Pairing a minibinder with a strand of a DUF985 protein

An exposed beta strand poses a particular chemical problem. Its backbone offers hydrogen bonds that almost any other strand could supply, and that water already satisfies, so a binder must also suit the side chains around it. Our target, a DUF985 domain-containing protein from Alphaproteobacteria, presented such a strand amid a mixture of greasy, aromatic and charged groups.

The target sequence was: MTTAQEIVEKLDLAPHPEGGYYRRTYRHEDGVSGRAFASSIYYLIEQKSFALWHRVDADELWFWHAGAPAVIETGADTKADETHTMSMDLAAGHKPQLVIHGNTWQRIRSTGDWTLFSSVVSPEFTFETLDLHIEGRPADT

The starting minibinder, 88 residues long, was: MKLATVIVRFPDGDIVELTGLVPNIAKAIRAALAEVRKMMIKKGLLPKDETTQAFVKMRDGDEASINFYGPNHPENEVLIDIKAKDVN

The predicted pose of the binder on its target:
């Protein structure tokens, strides 16, 4: 059984500030005003962690690849207005692709040991366009 | 490893600098929030059992600015700036 650690090693992934692990796999060589038309990453998340509520100023396309189904919550602020389940279980109503338009808050979790995605952001992802939200409970200190 | 430098600005005008070694900026952010929570409680700016909110703007992969507060007392907001740089 493939572990999250094996995937991190095999795909050369690094920790992401929003949670989980990633590596950029593509950056379009052309763009506007120094921002490439698109970029993509691998993204891995484990059951023990959430990707934090976050948003970027660009459209983001999520592609489920492997592992457990994942839940993506979206909203106009840092609470869920909609919930999406991603996997290849089409009979259950899951979908392997999701488009999230720019400036939408999102939060991601795996329902099992791990979930592997690709994400494409257009225009390209930059850390300068990333907003995060962290809720801290007393028991977490 | 990275060396994190954290500048904390309290609403009373106090400024505190924290430093430490962390593997990445995500760890620096979480460590800073935990330490600042303790300081806020000690200063009477946050009840010990209140859930906190942190809105983080990333400036690049190694810098972040944070607005940190307890939602029942937003006037006690603390501003946190973090830089994390590689060490030789």
């Amino acid at each position: 059984m493939t572990t999250a650690q094996e995937i991190v090693e095999k795909l050369d992934l690094a920790p992401h500030p929003e949670g989980g692990y990633y590596r950029r796999t593509y950056r379009h060589e052309d763009g506007v005003s120094g921002r490439a038309f698109a970029s993509s990453i691998y993204y891995l998340i484990e059951q023990k962690s959430f990707a934090l509520w976050h948003r970027v100023d660009a459209d983001e396309l999520w592609f489920w690849h492997a592992g457990a189904p994942a839940v993506i919550e979206t909203g106009a602020d840092t609470k869920a207005d909609e919930t999406h389940t991603m996997s290849m279980d089409l009979a259950a109503g899951h979908k392997p692709q999701l488009v999230i338009h720019g400036n939408t808050w999102q939060r991601i979790r795996s329902t099992g040991d791990w979930t592997l995605f690709s994400s494409v952001v257009s225009p390209e992802f930059t850390f300068e366009t990333l907003d995060l939200h962290i809720e801290g409970r007393p028991a977490d200190t | 490893m990275k060396l994190a430098t954290v500048i904390v600005r309290f609403p009373d005008g106090d400024i505190v600098e924290l430093t430490g070694l962390v593997p990445n900026i995500a760890k620096a952010i979480r460590a800073a929030l935990a330490e600042v929570r303790k300081m806020m409680i000690k200063k009477g700016l946050l009840p010990k059992d209140e859930t906190t909110q942190a809105f983080v703007k990333m400036r690049d992969g190694d810098e972040a600015s944070i607005n940190f507060y307890g939602p029942n007392h937003p006037e006690n907001e603390v501003l946190i700036d973090i830089k994390a740089k590689d060490v030789n």

All structures and outcomes here came from computational prediction rather than measurement, and real binding may differ.

At the start, the binder's third strand ran alongside the target's, with binder T52, A54, V56 and M58 making backbone hydrogen bonds to target G136, I134, L132 and L130, respectively. Between them, binder Q53, F55 and K57 reached toward target side chains. The binder's first helix also took part, resting A26 on target P17 and L33 on target I134.

Against the target, the first mutant, V56L, made for an essentially unchanged binder in the prediction. The binder's valine had rested on target L132. Leucine kept that contact and the backbone bond and also reached target H133 and I134, but binder M58 stopped packing against target L130, and binder D60 came near the like charge of target E128. Gains and losses may have cancelled, and valine stayed.

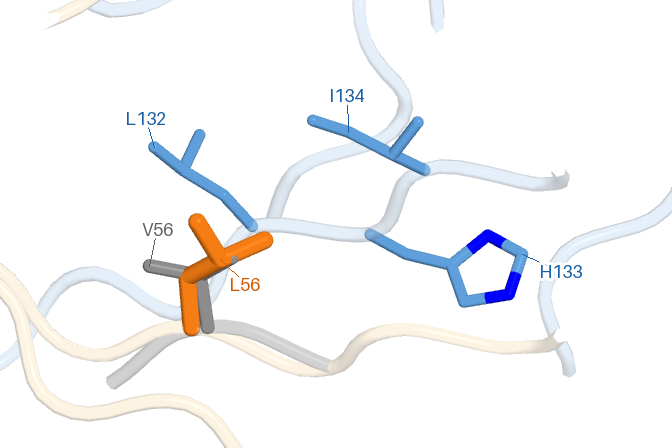
V56L is shown with the old side chain in gray, the new one in orange, and target L132, H133 and I134 in blue. Only one of the repeated predictions is pictured each time, with dashes for its possible hydrogen bonds; only those that persist from model to model count as bonds in the text.

Engineered into the starting design, V56M greatly loosened predicted binding. The complex could no longer be modelled with confidence, so there were no new contacts to read. Perhaps the long, flexible methionine fitted poorly where the compact, strand-favoring valine had met target L132.

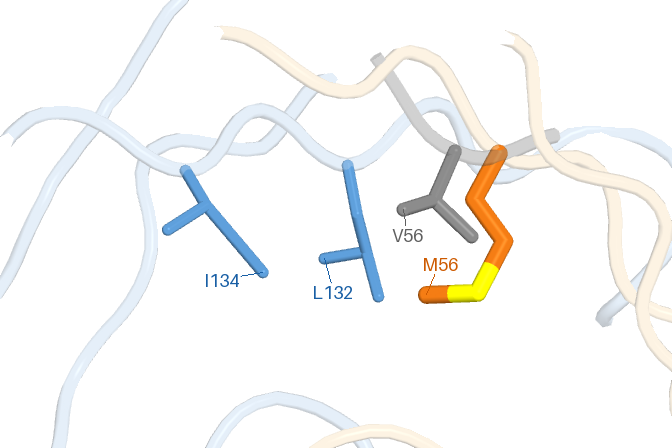
V56M is shown beside target L132 and I134.

Grafting Q53M onto the starting design sharply weakened its expected grip. The binder's glutamine had hydrogen-bonded to target H133, and methionine offered similar length without the amide. Losing that polar partner was a plausible cause, although the mutant had no reliable placement in which to check it.

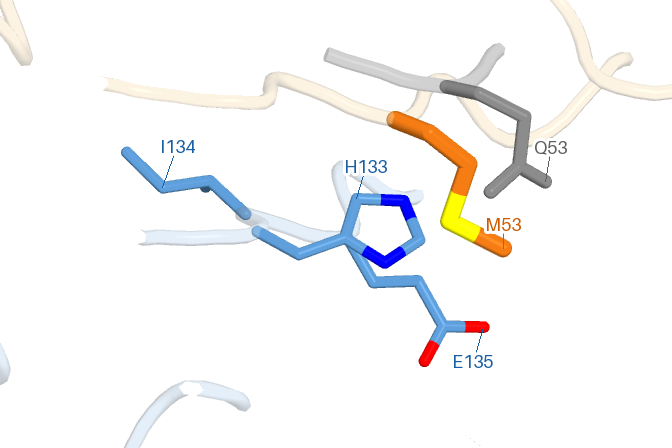
Q53M is shown with target H133, I134 and E135.

F55W made for a better predicted binder. On the binder's pairing strand, phenylalanine had lain against target T78, W105 and H133, and tryptophan met the same residues. Its larger ring system presumably covered that patch more fully, outweighing a lost contact between binder T51 and target E135. This mutant became the best design so far.

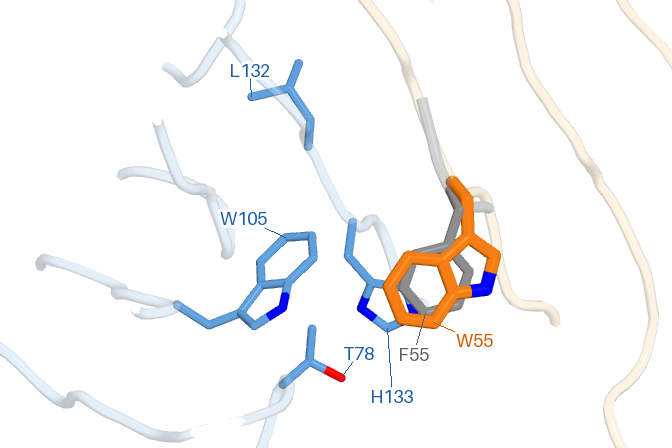
F55W is shown among target T78, W105, L132 and H133.

Introduced again, now beside W55, V56L severely loosened modelled binding. Valine's contact with target L132 gave way to a complex too uncertain to interpret. The same substitution had been tolerated next to phenylalanine, so the larger neighbor may have left the strand less freedom to adjust.

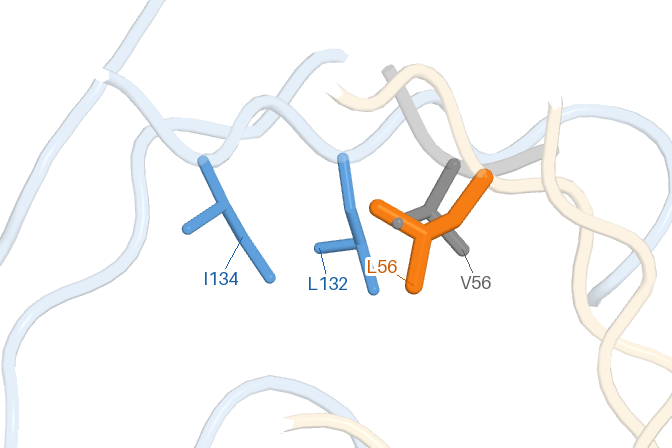
V56L is shown next to target L132 and I134.

Grafting I29F onto the best design so far cost it much of its predicted grip. This isoleucine in the binder's first helix had only grazed target I134, which might suggest space to fill. Yet phenylalanine yielded no trustworthy arrangement, possibly because its rigid ring crowded the region where helix and strands met.

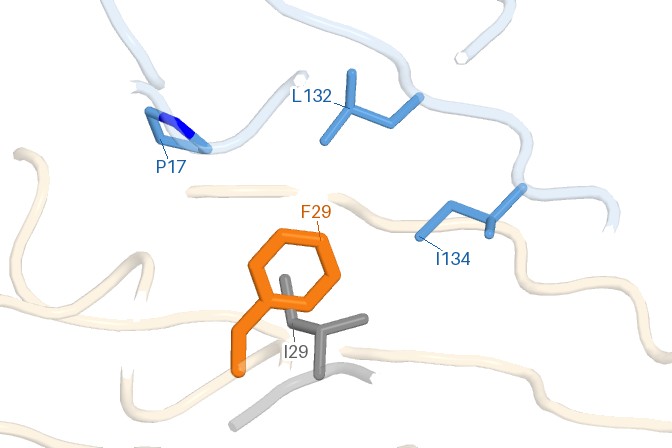
I29F is shown with target P17, L132 and I134.

Against the target, D60G made for a stronger binder in the model. At the end of the binder's pairing strand, aspartate had only brushed target F127, and glycine lay lightly against F127 and E128. Removing a negative charge near that glutamate may have helped, as may the freer backbone. The gain came despite the loss of the salt bridge from binder K57 to target D131, and D60G was carried forward with F55W.

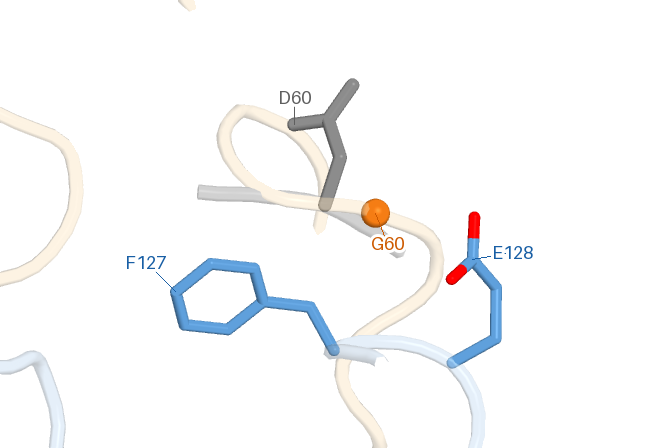
D60G is shown near target F127 and E128.

Built into that design, R59N loosened predicted binding. Both arginine and asparagine at this binder strand position made only glancing contact with target E128, and binder M58 even gained contact with target L132, so the contacts did not explain the loss. A longer-range attraction between arginine and the glutamate was one possibility.

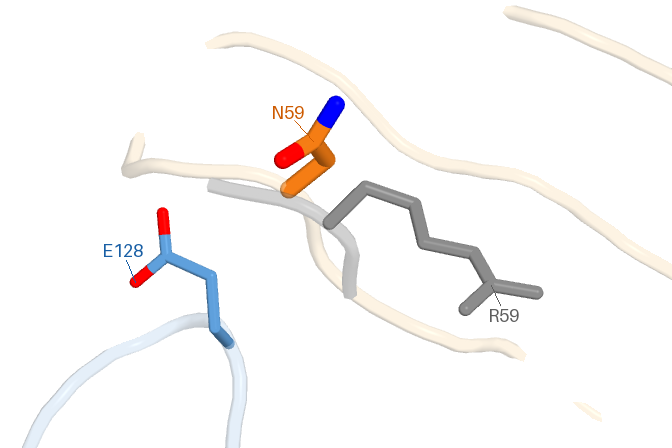
R59N is shown beside target E128.

Adding L33F to the best design so far drastically weakened its computed grip. Leucine had seated the binder's helix on target I134, whereas phenylalanine left the docking unresolved. Both are hydrophobic, so the likelier problem was shape, with a broad, flat ring replacing a smaller branched chain.

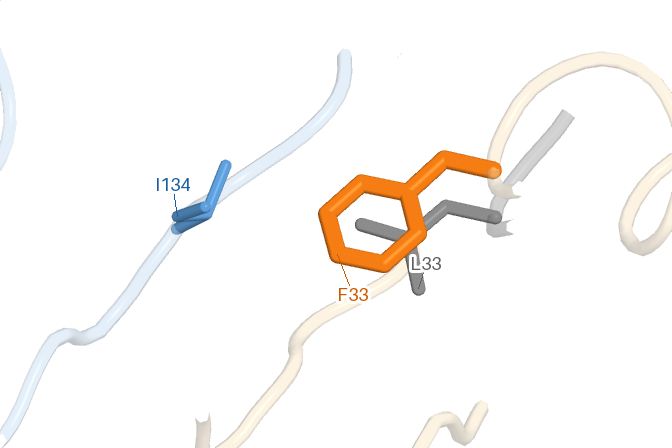
L33F is shown with target I134.

G61E made for an improved binder in the prediction. Glycine, in the binder loop just beyond the pairing strand, had scarcely reached target F127. Glutamate laid its side chain against that ring, and the salt bridge between binder K57 and target D131 returned. Either effect could have contributed, and G61E joined F55W and D60G in the best design so far.

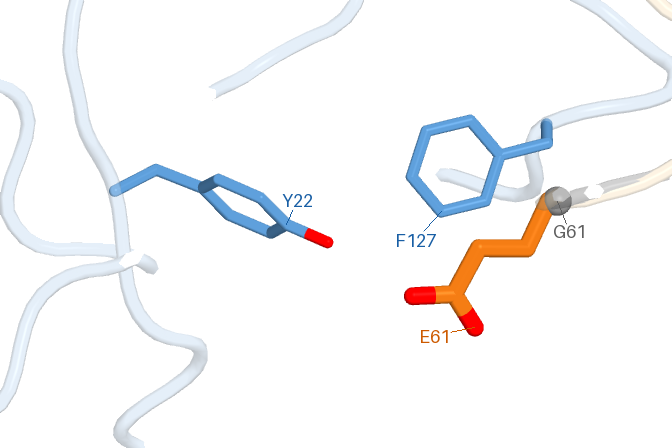
G61E is shown near target Y22 and F127.

Engineered into this background, K57N weakened expected binding. The lysine on the binder's strand had paired with target D131, though it also sat near the positive charge of target R55. Asparagine removed that repulsion but offered D131 only a neutral hydrogen bond. Apparently the salt bridge was worth more than the repulsion cost.

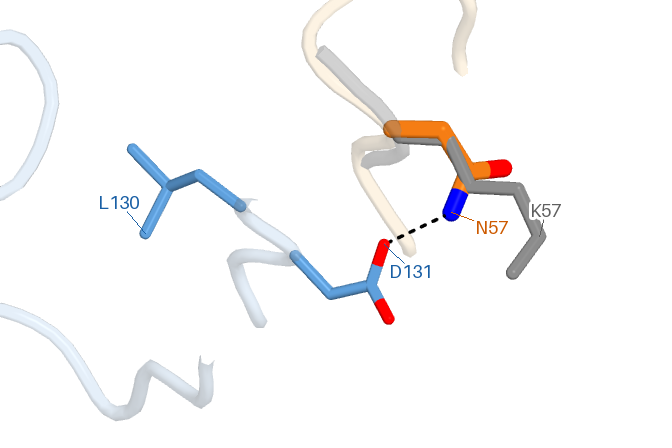
K57N is shown with target L130 and D131.

Grafting T52L onto the best design so far greatly loosened its modelled grip. At the start of the binder's pairing strand, threonine had held the backbone of target G136 through both its own backbone and its hydroxyl. Leucine kept only the backbone bond. The missing hydroxyl probably accounted for the loss, which a new contact from binder T51 to G136 did not offset.

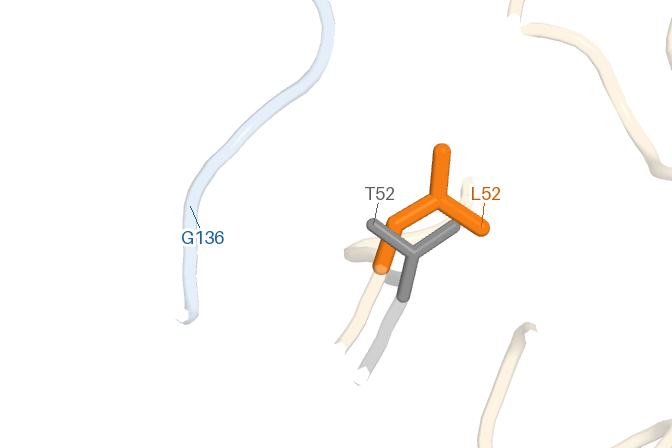
T52L is shown beside target G136.

Against the target, A54G made for a far poorer predicted binder. The backbone hydrogen bond to target I134 survived, so the contacts alone gave no explanation. Glycine is a poor strand former, however, and removing alanine's methyl group may have made the binder's strand harder to hold in its pairing shape.

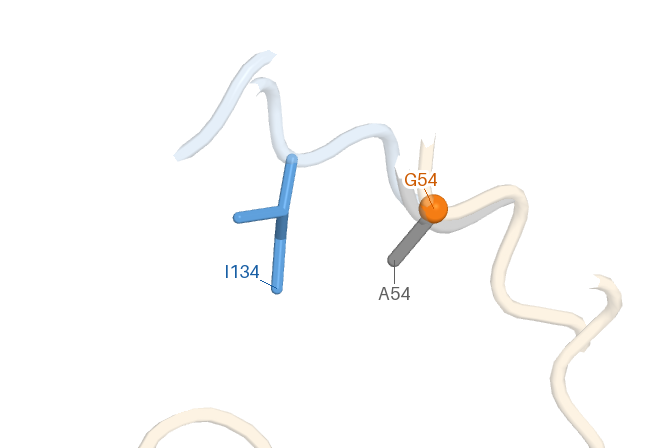
A54G is shown next to target I134.

Placed in the best design so far, Q53N roughly preserved computed binding, and it was not carried forward. The shorter asparagine still hydrogen-bonded to target H133. Set beside the methionine result, this suggested that the amide mattered more at this binder position than the length of the side chain.

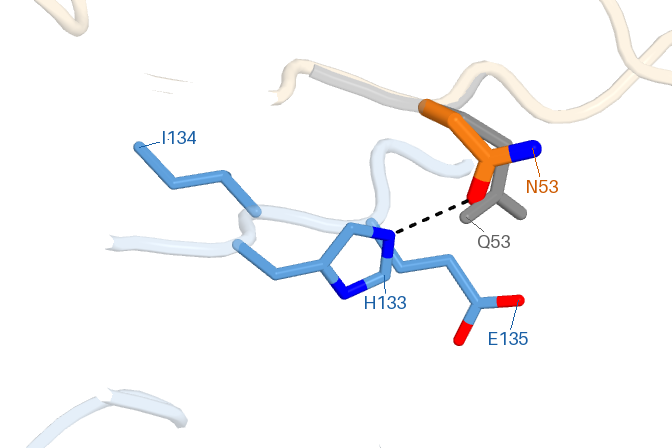
Q53N is shown with target H133, I134 and E135.

Grafting on E61I left the predicted grip about the same, and glutamate stayed. Isoleucine in the binder's loop leaned on target F127 as glutamate had. The earlier gain over glycine therefore seemed not to depend on a negative charge.

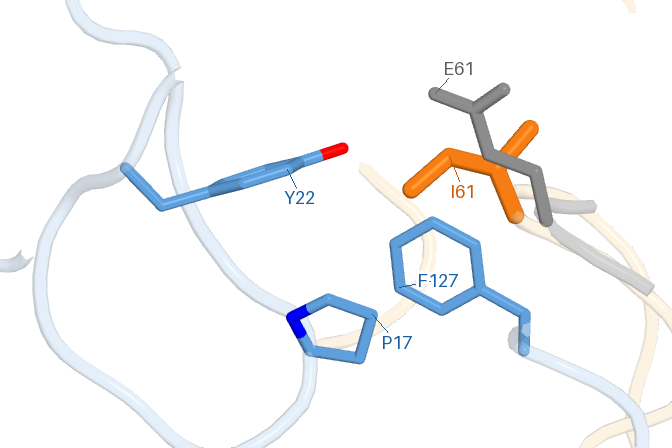
E61I is shown among target P17, Y22 and F127.

W55N made for a worse binder in the model. Asparagine formed a hydrogen bond to target H133 but gave up tryptophan's packing against T78, W105 and H133. New contacts elsewhere, including a hydrogen bond from binder E61 to target Y22, did not compensate, which suggested that this patch rewarded broad coverage.

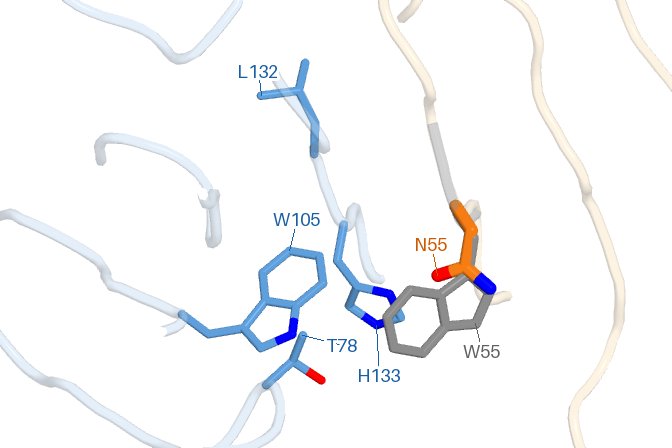
W55N is shown with target T78, W105, L132 and H133.

Engineered into the best design so far, E61P left expected binding much as it was, and it was not adopted. Proline also rested against target F127. Very different side chains had now served equally in this binder loop, probably because each offered some carbon surface to the ring.

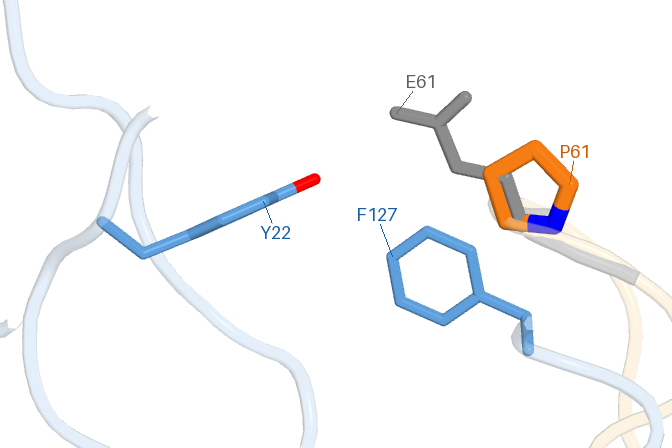
E61P is shown near target Y22 and F127.

Grafting W55Q onto the best design so far loosened its predicted grip. Although longer than asparagine, glutamine only skimmed target L132 and H133 and lost tryptophan's contacts with T78 and W105. Binder Q53 settled against H133, but a slim polar chain seemed unable to stand in for an aromatic face.

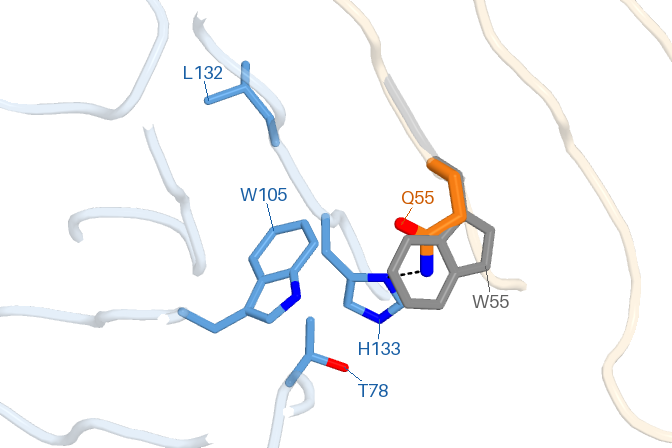
W55Q is shown among target T78, W105, L132 and H133.

The best design overall was F55W+D60G+G61E. It was predicted to bind far better than the start, and its interface was modelled with confidence.

Its sequence was: MKLATVIVRFPDGDIVELTGLVPNIAKAIRAALAEVRKMMIKKGLLPKDETTQAWVKMRGEDEASINFYGPNHPENEVLIDIKAKDVN

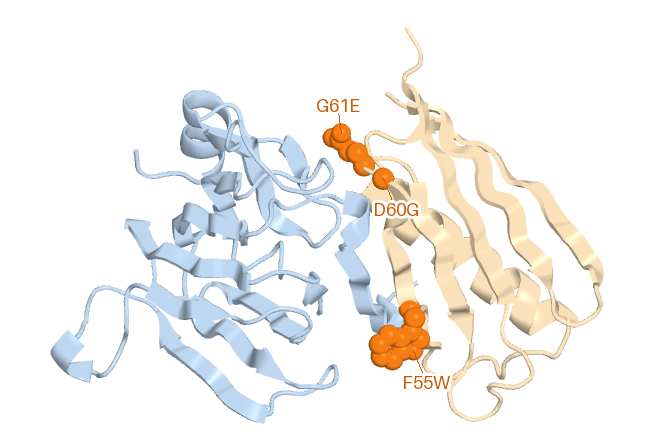
The whole final complex is shown with the target in pale blue, the binder in pale orange, and the side chains that differ from the start as orange spheres.

So what did this target want? The predictions favored a binder strand paired through positions 52, 54, 56 and 58 with the target's backbone from G136 to L130. Along that binder strand they favored threonine's hydroxyl at 52 for target G136, an amide at 53 for target H133, a large aromatic at 55 for target T78, W105 and H133, and a positive charge at 57 for target D131. Binder M58 lay against target P17, F127 and L130, though it was never varied. Beyond it, the model preferred arginine to asparagine at 59, glycine to aspartate at 60, and a side chain at 61 that could reach target F127, whether charged or not.

The predictions argued against glycine at binder position 54, amides at 55, and hydrophobic replacements for the hydrogen-bonding side chains at 52 and 53. They also discouraged extra bulk facing target L132 and I134, where binder I29, L33 and V56 were best left at their original size.